# Shaping a minibinder against a HIT domain-containing protein

The target was a histidine triad (HIT) domain-containing protein from Gammaproteobacteria.

Target sequence, possibly one domain of the protein: MTKDFELHADLQRDGIVLADFPLCRLLLCNDSNYPWFIMVPRVAGVKDIYQMNWQDQQQFLNESSALSEILMQCFNGDKMNVAALGNVTPQLHIHHIVRFAADPSWPKPIWGQLPLKPYTESELAELKAKLMPMLNEVIIAS

Starting minibinder, 78 residues: MSLIEEFVEENYPSIEDLWVDVWFSEEGTKYYTFFFTFGGRRYIVIIKVPASSDDRSDELEAIRLLDKRLQAIRRRRQ

The target's site comprised a loop at F21–L23, a largely polar helical face from Q55 to Q73, and the C-terminal stretch from M134 to S142. The binder met it with three strands and its second helix, and strand 3 formed backbone hydrogen bonds with the target's tail. All structures and binding changes here came from a computational model assessing predicted interfaces, not from measurement.

## 1. I46V/E61R

I46V/E61R scored far below the starting design. On binder strand 3, I46 had rested against target F21, P22 and V138, while E61 on helix 2 had grazed target S142. Valine may have underfilled the hydrophobic patch, but the mutant could not be placed reliably, and neither substitution was isolated.

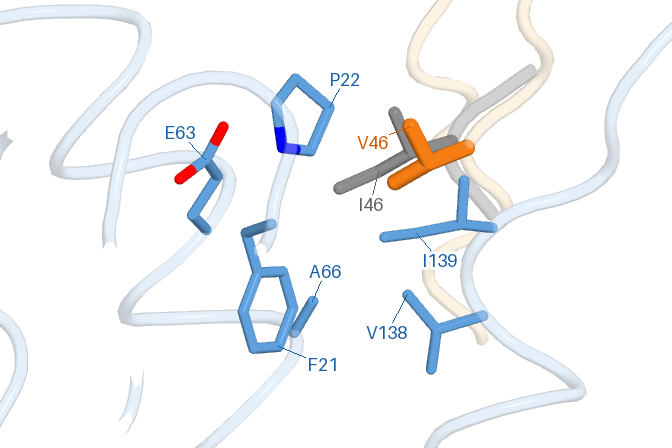
I46V laid onto the starting pose, with the old side chain gray, the new one orange and target residues, including F21, P22 and V138, blue. Each close-up shows one of several predicted models, with close polar atoms joined by dashes; the description keeps to bonds found in a majority of the models.

## 2. I46F/R64K

I46F/R64K was predicted to be tolerated, and the starting design remained the current lead. Binder F46 kept its backbone bonds and reached target N62, E63 and A66, but stopped packing against V138. On helix 2, K64 lost arginine's faint contact with target S142, and binder V45 left target I140. Gains and losses may have cancelled.

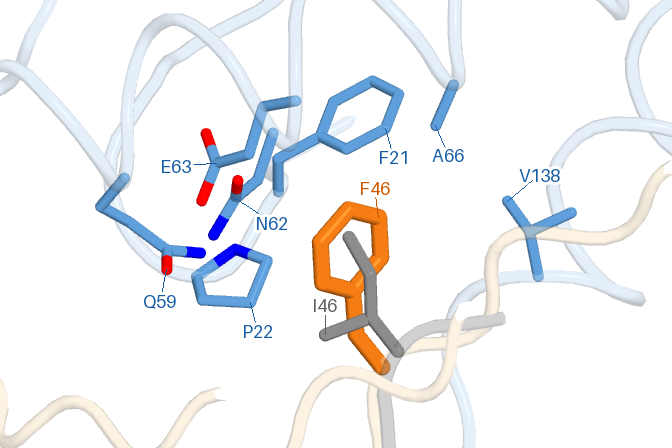
I46F among target F21, P22, N62, E63, A66 and V138.

## 3. I47A/K48E

Predicted affinity was higher for I47A/K48E, which became the current lead. Both positions lay on strand 3, where the smaller A47 still touched target I140. Binder E48 kept its backbone bond to target I140 but lost the one to S142, which now hydrogen-bonded to binder E61 and no longer touched binder L65. The tail may have settled more favorably, though the contacts offered no clear explanation.

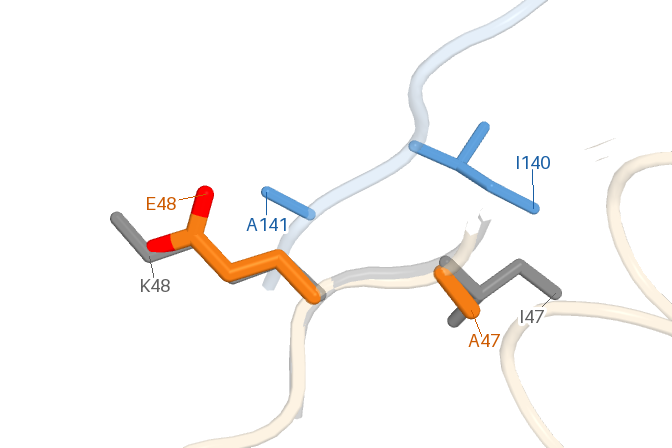
I47A/K48E beside target I140 and A141.

## 4. T33N/L66F

T33N/L66F scored about level with the current lead and was not kept. On strand 2, N33 stayed against target N62, and its amide added a hydrogen bond to target Q59. On helix 2, F66 lost leucine's marginal contact with target I140. A new hydrogen bond need not pay off, since both partners must give up bonds to water.

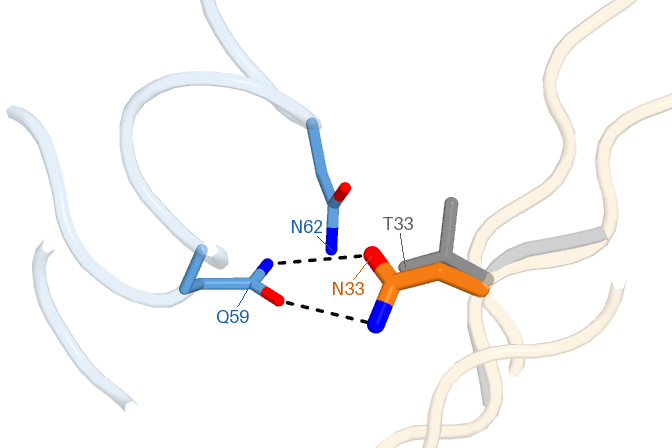
T33N with target Q59 and N62.

## 5. W23Y/E61R

W23Y/E61R was expected to hurt binding. On strand 1, tyrosine preserved tryptophan's hydrogen bond to target D56, but its smaller ring no longer reached target L23. Binder R61 lost the bond that glutamate had made to target S142. Either loss could have contributed.

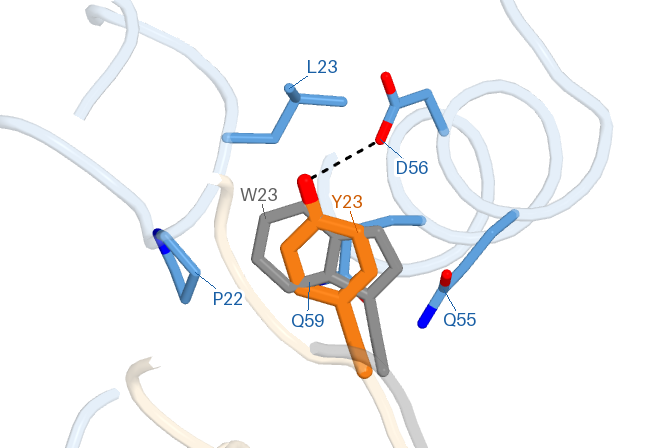
W23Y with target P22, L23, Q55, D56 and Q59.

## 6. R41L/R69N

R41L/R69N was predicted to be severely damaging. On strand 3, leucine could not reproduce R41's hydrogen bond to target Q73. On helix 2, R69 had held target E137 by a salt bridge and a hydrogen bond to its backbone, while lying against I140. The short, neutral asparagine only brushed the tail. The binder also shifted, and its W23 lost target L23, Q55 and D56, suggesting that one or both arginines had helped to position it.

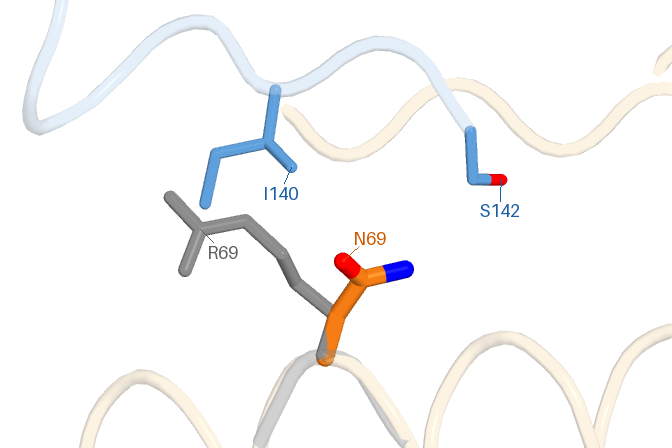
R69N near target I140 and S142, with the old binder laid onto the new pose.

## 7. Y31L/R69N

Predicted affinity was much lower with Y31L/R69N. The substitutions removed a strand 2 ring that had leaned on target P22 and the charge that had paired with target E137. No dependable pose emerged, so the new contacts were unknown.

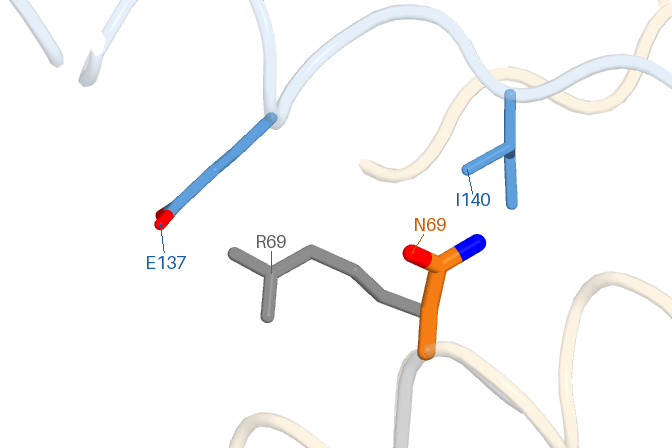
R69N laid onto the current lead's pose, near target E137 and I140.

## 8. D21E/F35N

D21E/F35N scored below the current lead. On strand 1, D21 had hydrogen-bonded to target N62, whereas the longer glutamate lay against target Q55 and Q59, close to the like charge of D56. On strand 2, N35 kept phenylalanine's contact with target N62 and bonded to Q59. The binder moved, drawing its W23 off target P22, L23 and Q55. Repulsion and lost packing plausibly outweighed the new bond.

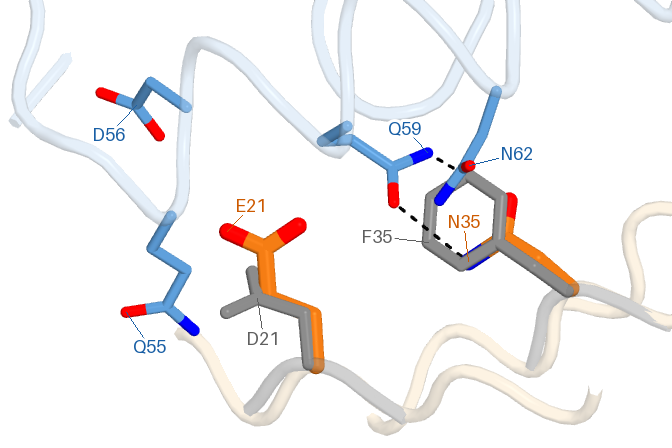
D21E/F35N with target Q55, D56, Q59 and N62, the old binder laid onto the new pose.

## 9. I46L/L65F

I46L/L65F was predicted to be very harmful. Binder I46 had touched target V138, and L65 on helix 2 had covered target I140 and A141. Both replacements were hydrophobic, so shape may have been the problem, but the modelled complex was too uncertain to show this.

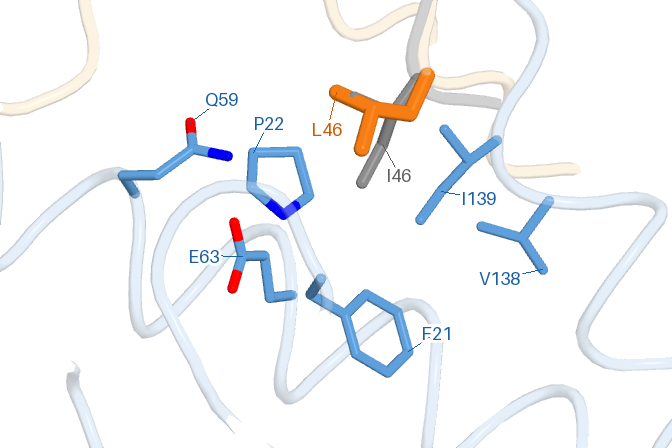
I46L laid onto the current lead's pose, near target F21, P22 and V138.

## 10. I44V/I46M

I44V/I46M was predicted to be harmless, and the current lead stood. On strand 3, V44 covered target S65 and A66 as isoleucine had. The flexible binder M46 retained its backbone bonds and extended to target P22, N62 and E63, while binder A47 lost target I140. The wider packing came with no net gain.

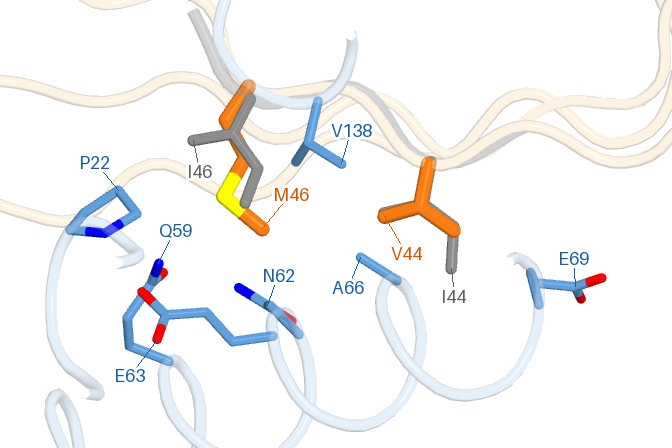
I44V/I46M among target P22, N62, E63, A66 and V138.

## 11. R64H/L65T

R64H/L65T scored far below the current lead. Binder H64 gave up only a glancing contact with target S142, and T65 kept target I140 but lost A141. Binder V45 and A47 also left target I140, and binder E61 lost its bond to target S142. A small, polar threonine may have weakened the hydrophobic seat for the tail, although it was not tested alone.

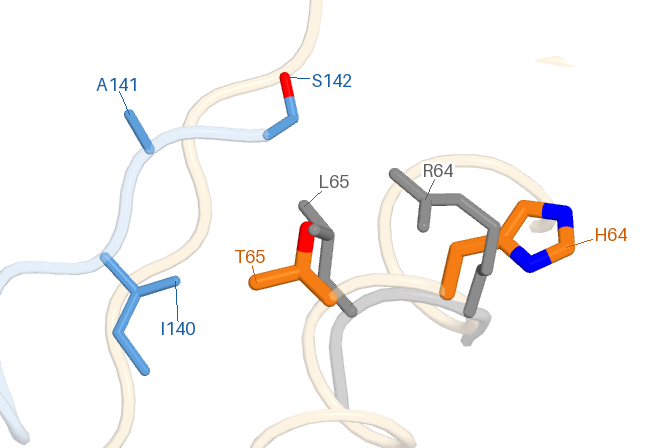
R64H/L65T beside target I140, A141 and S142.

## 12. I46M/R69H

I46M/R69H was expected to hurt greatly, and it yielded no trustworthy pose. Methionine had been tolerated at binder position 46 alongside I44V, so suspicion fell on R69H. Histidine, shorter than arginine and mostly uncharged, would be a poor salt-bridge partner for target E137.

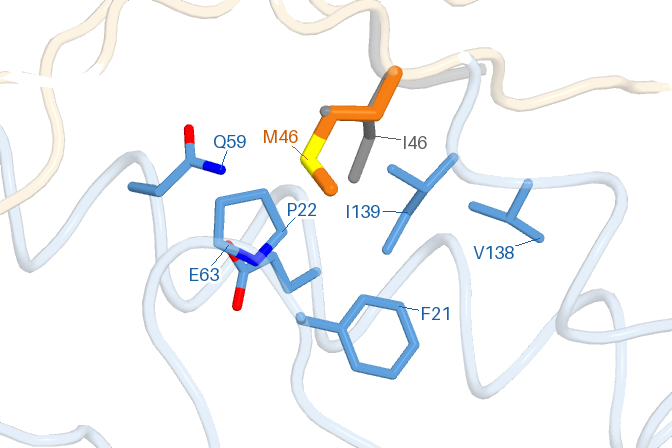
I46M laid onto the current lead's pose, near target F21, P22, E63 and V138.

## 13. R41N/I46R

For R41N/I46R, predicted affinity was far lower. Asparagine shortened the binder side chain that had reached target Q73, and arginine introduced a charge where isoleucine had met the hydrophobic target V138. Burying a charge is costly, but without a reliable pose this explanation remained an inference.

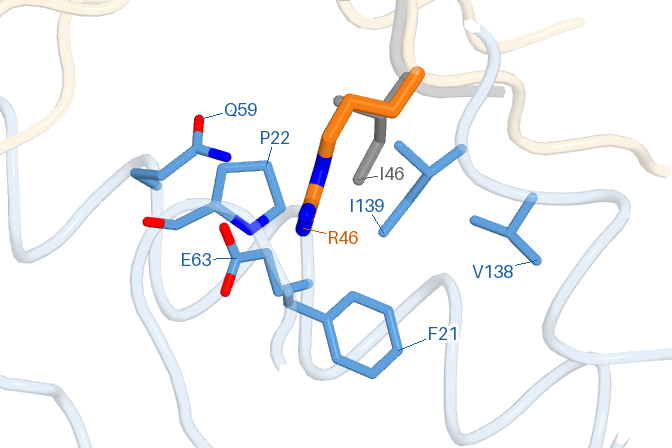
I46R laid onto the current lead's pose, near target F21, E63 and V138.

## 14. S25P/R69H

S25P/R69H was predicted to be highly damaging, and its placement was unresolved. Binder S25 had made no lasting target contact, but proline lacks a backbone NH and could have distorted strand 1. R69H again removed the arginine paired with target E137.

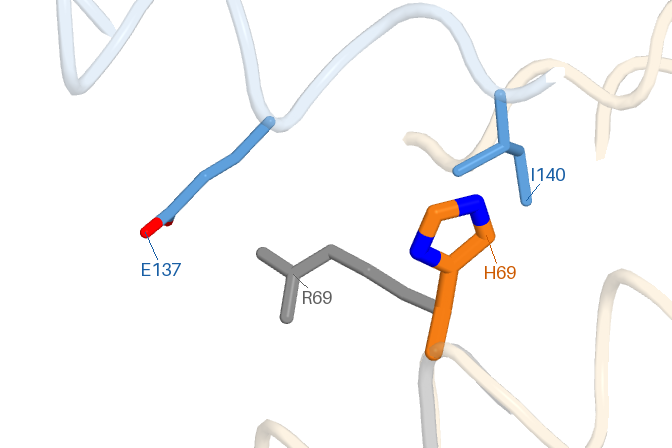
R69H laid onto the current lead's pose, beside target E137 and I140.

## 15. F35W/I46F

F35W/I46F was predicted to be advantageous and joined I47A/K48E in the current lead. Binder W35 kept the packing against target N62, added a hydrogen bond to it that phenylalanine's ring could not offer, and reached target S65. Binder F46 retained the backbone bonds and spread from target V138 across F21, P22, N62, E63 and A66. Binder R64 gained a bond to target S142, while binder R69 traded its salt bridge with target E137 for packing.

The larger rings probably filled the interface better. I46F had been neutral with another partner and background, so neither substitution could take sole credit.

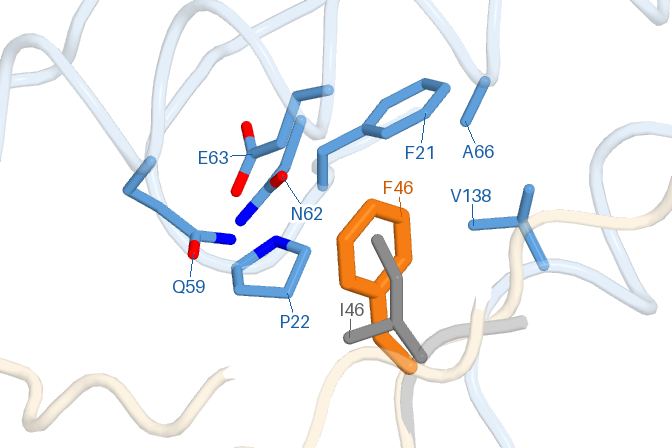
I46F surrounded by target F21, P22, N62, E63, A66 and V138.

## 16. L65Y/R69T

L65Y/R69T scored below the current lead. Binder Y65 stayed on target I140 but exchanged A141 for S142. Binder T69 only skimmed target E137 and I140, apparently too short to keep arginine's hydrogen bond to the E137 backbone. Binder F46 also lost its packing against target V138, consistent with a looser hold on the tail.

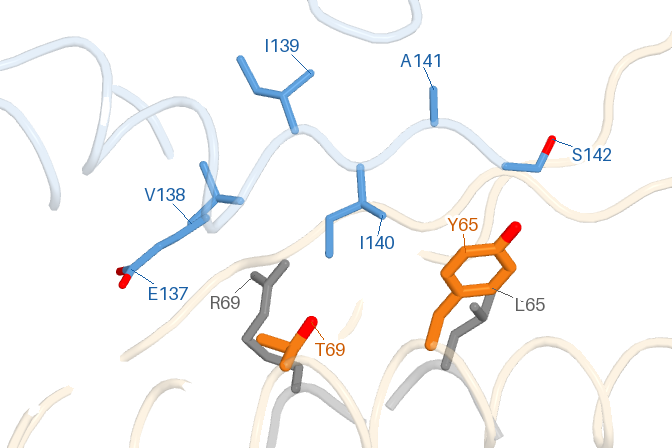
L65Y/R69T along target E137 through S142.

## 17. W19T/R69N

Predicted affinity was lower for W19T/R69N. Position 19 on binder strand 1 had no persistent target contact before or after. Binder N69 kept the bond to the backbone of target E137 and the contact with I140, but no longer packed against E137. Arginine's length or charge may therefore have mattered beyond that bond, though an effect of W19T on the fold could not be excluded.

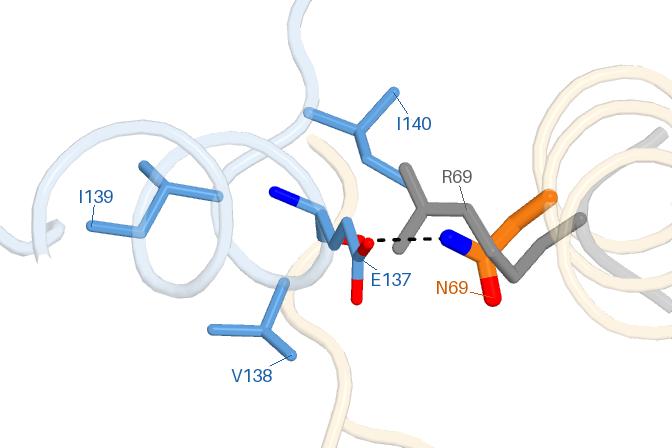
R69N with target E137, V138, I139 and I140.

## 18. W23Y/Y31Q

W23Y/Y31Q was expected to hurt badly. Both original binder rings had rested on target P22, with W23 also spanning target L23, Q55, D56 and Q59. Aromatic faces pack well against proline, so shrinking one and removing the other may have undone this patch. The mutant gave no convincing pose in which to check.

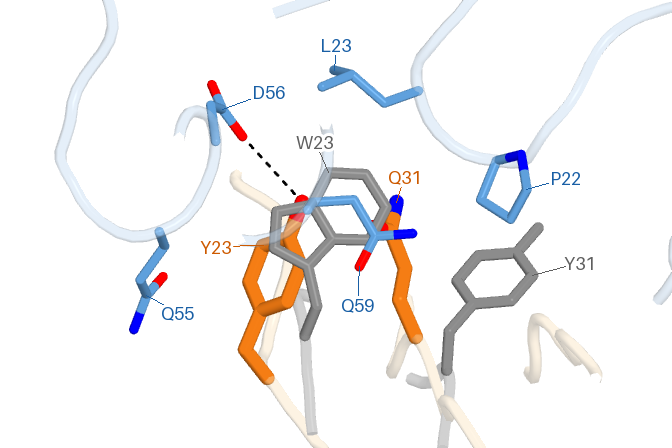
W23Y/Y31Q with target P22, L23, Q55, D56 and Q59.

## 19. E48N/E61D

E48N/E61D scored far below the current lead. Binder N48 preserved the backbone bond to target I140, but the shorter D61 no longer reached target S142, and binder R64 lost its bond there too. Binder R69 regained its salt bridge with target E137. These modest changes did not fully explain so large a drop.

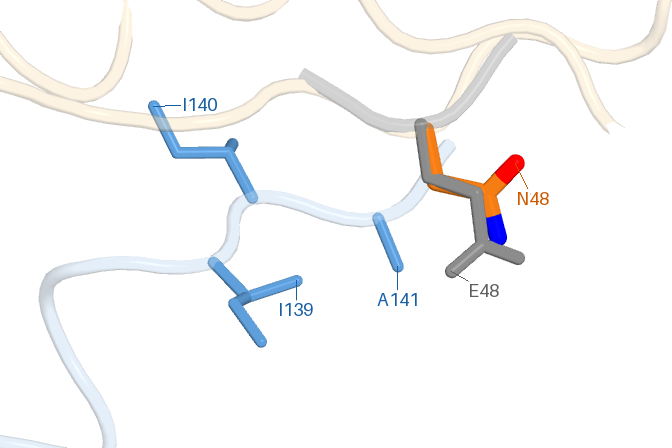
E48N beside target I139, I140 and A141.

## The final design and what this target wants

The best design was mutant 15, carrying F35W/I46F/I47A/K48E, and its predicted affinity was far higher than that of the start. Its interface was modelled with confidence.

Final sequence: MSLIEEFVEENYPSIEDLWVDVWFSEEGTKYYTFWFTFGGRRYIVFAEVPASSDDRSDELEAIRLLDKRLQAIRRRRQ

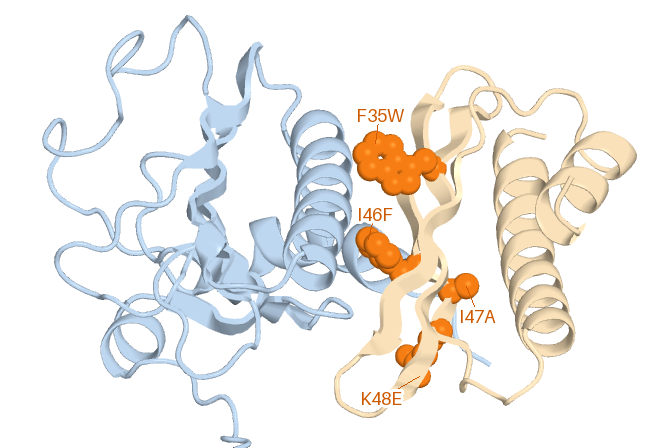
The final complex, with the target pale blue, the binder pale orange and the side chains of F35W/I46F/I47A/K48E as orange spheres.

Because substitutions came in pairs, preferences at single positions were inferences. The predictions favored a binder strand paired, through the backbone of positions 46 and 48, with target V138 and I140. At binder position 46 they favored a hydrophobic side chain of suitable shape, best of all phenylalanine together with W35 against target N62 and S65. A small alanine at 47 with glutamate at 48 suited the rest of that strand.

Around the target's tail, the predictions favored a hydrophobic binder L65 over target I140, a glutamate at binder 61 long enough to reach target S142, and arginine at binder 69 beside target E137. Every mutant that replaced this arginine scored lower. Elsewhere they favored keeping the binder's aromatic W23 and Y31 on target P22, its short D21 at target N62, and its long, polar R41 at target Q73.

The predictions argued against valine, leucine or arginine at binder position 46, threonine or an aromatic ring at binder 65, reduced aromatic cover on target P22, and a negative charge near target D56.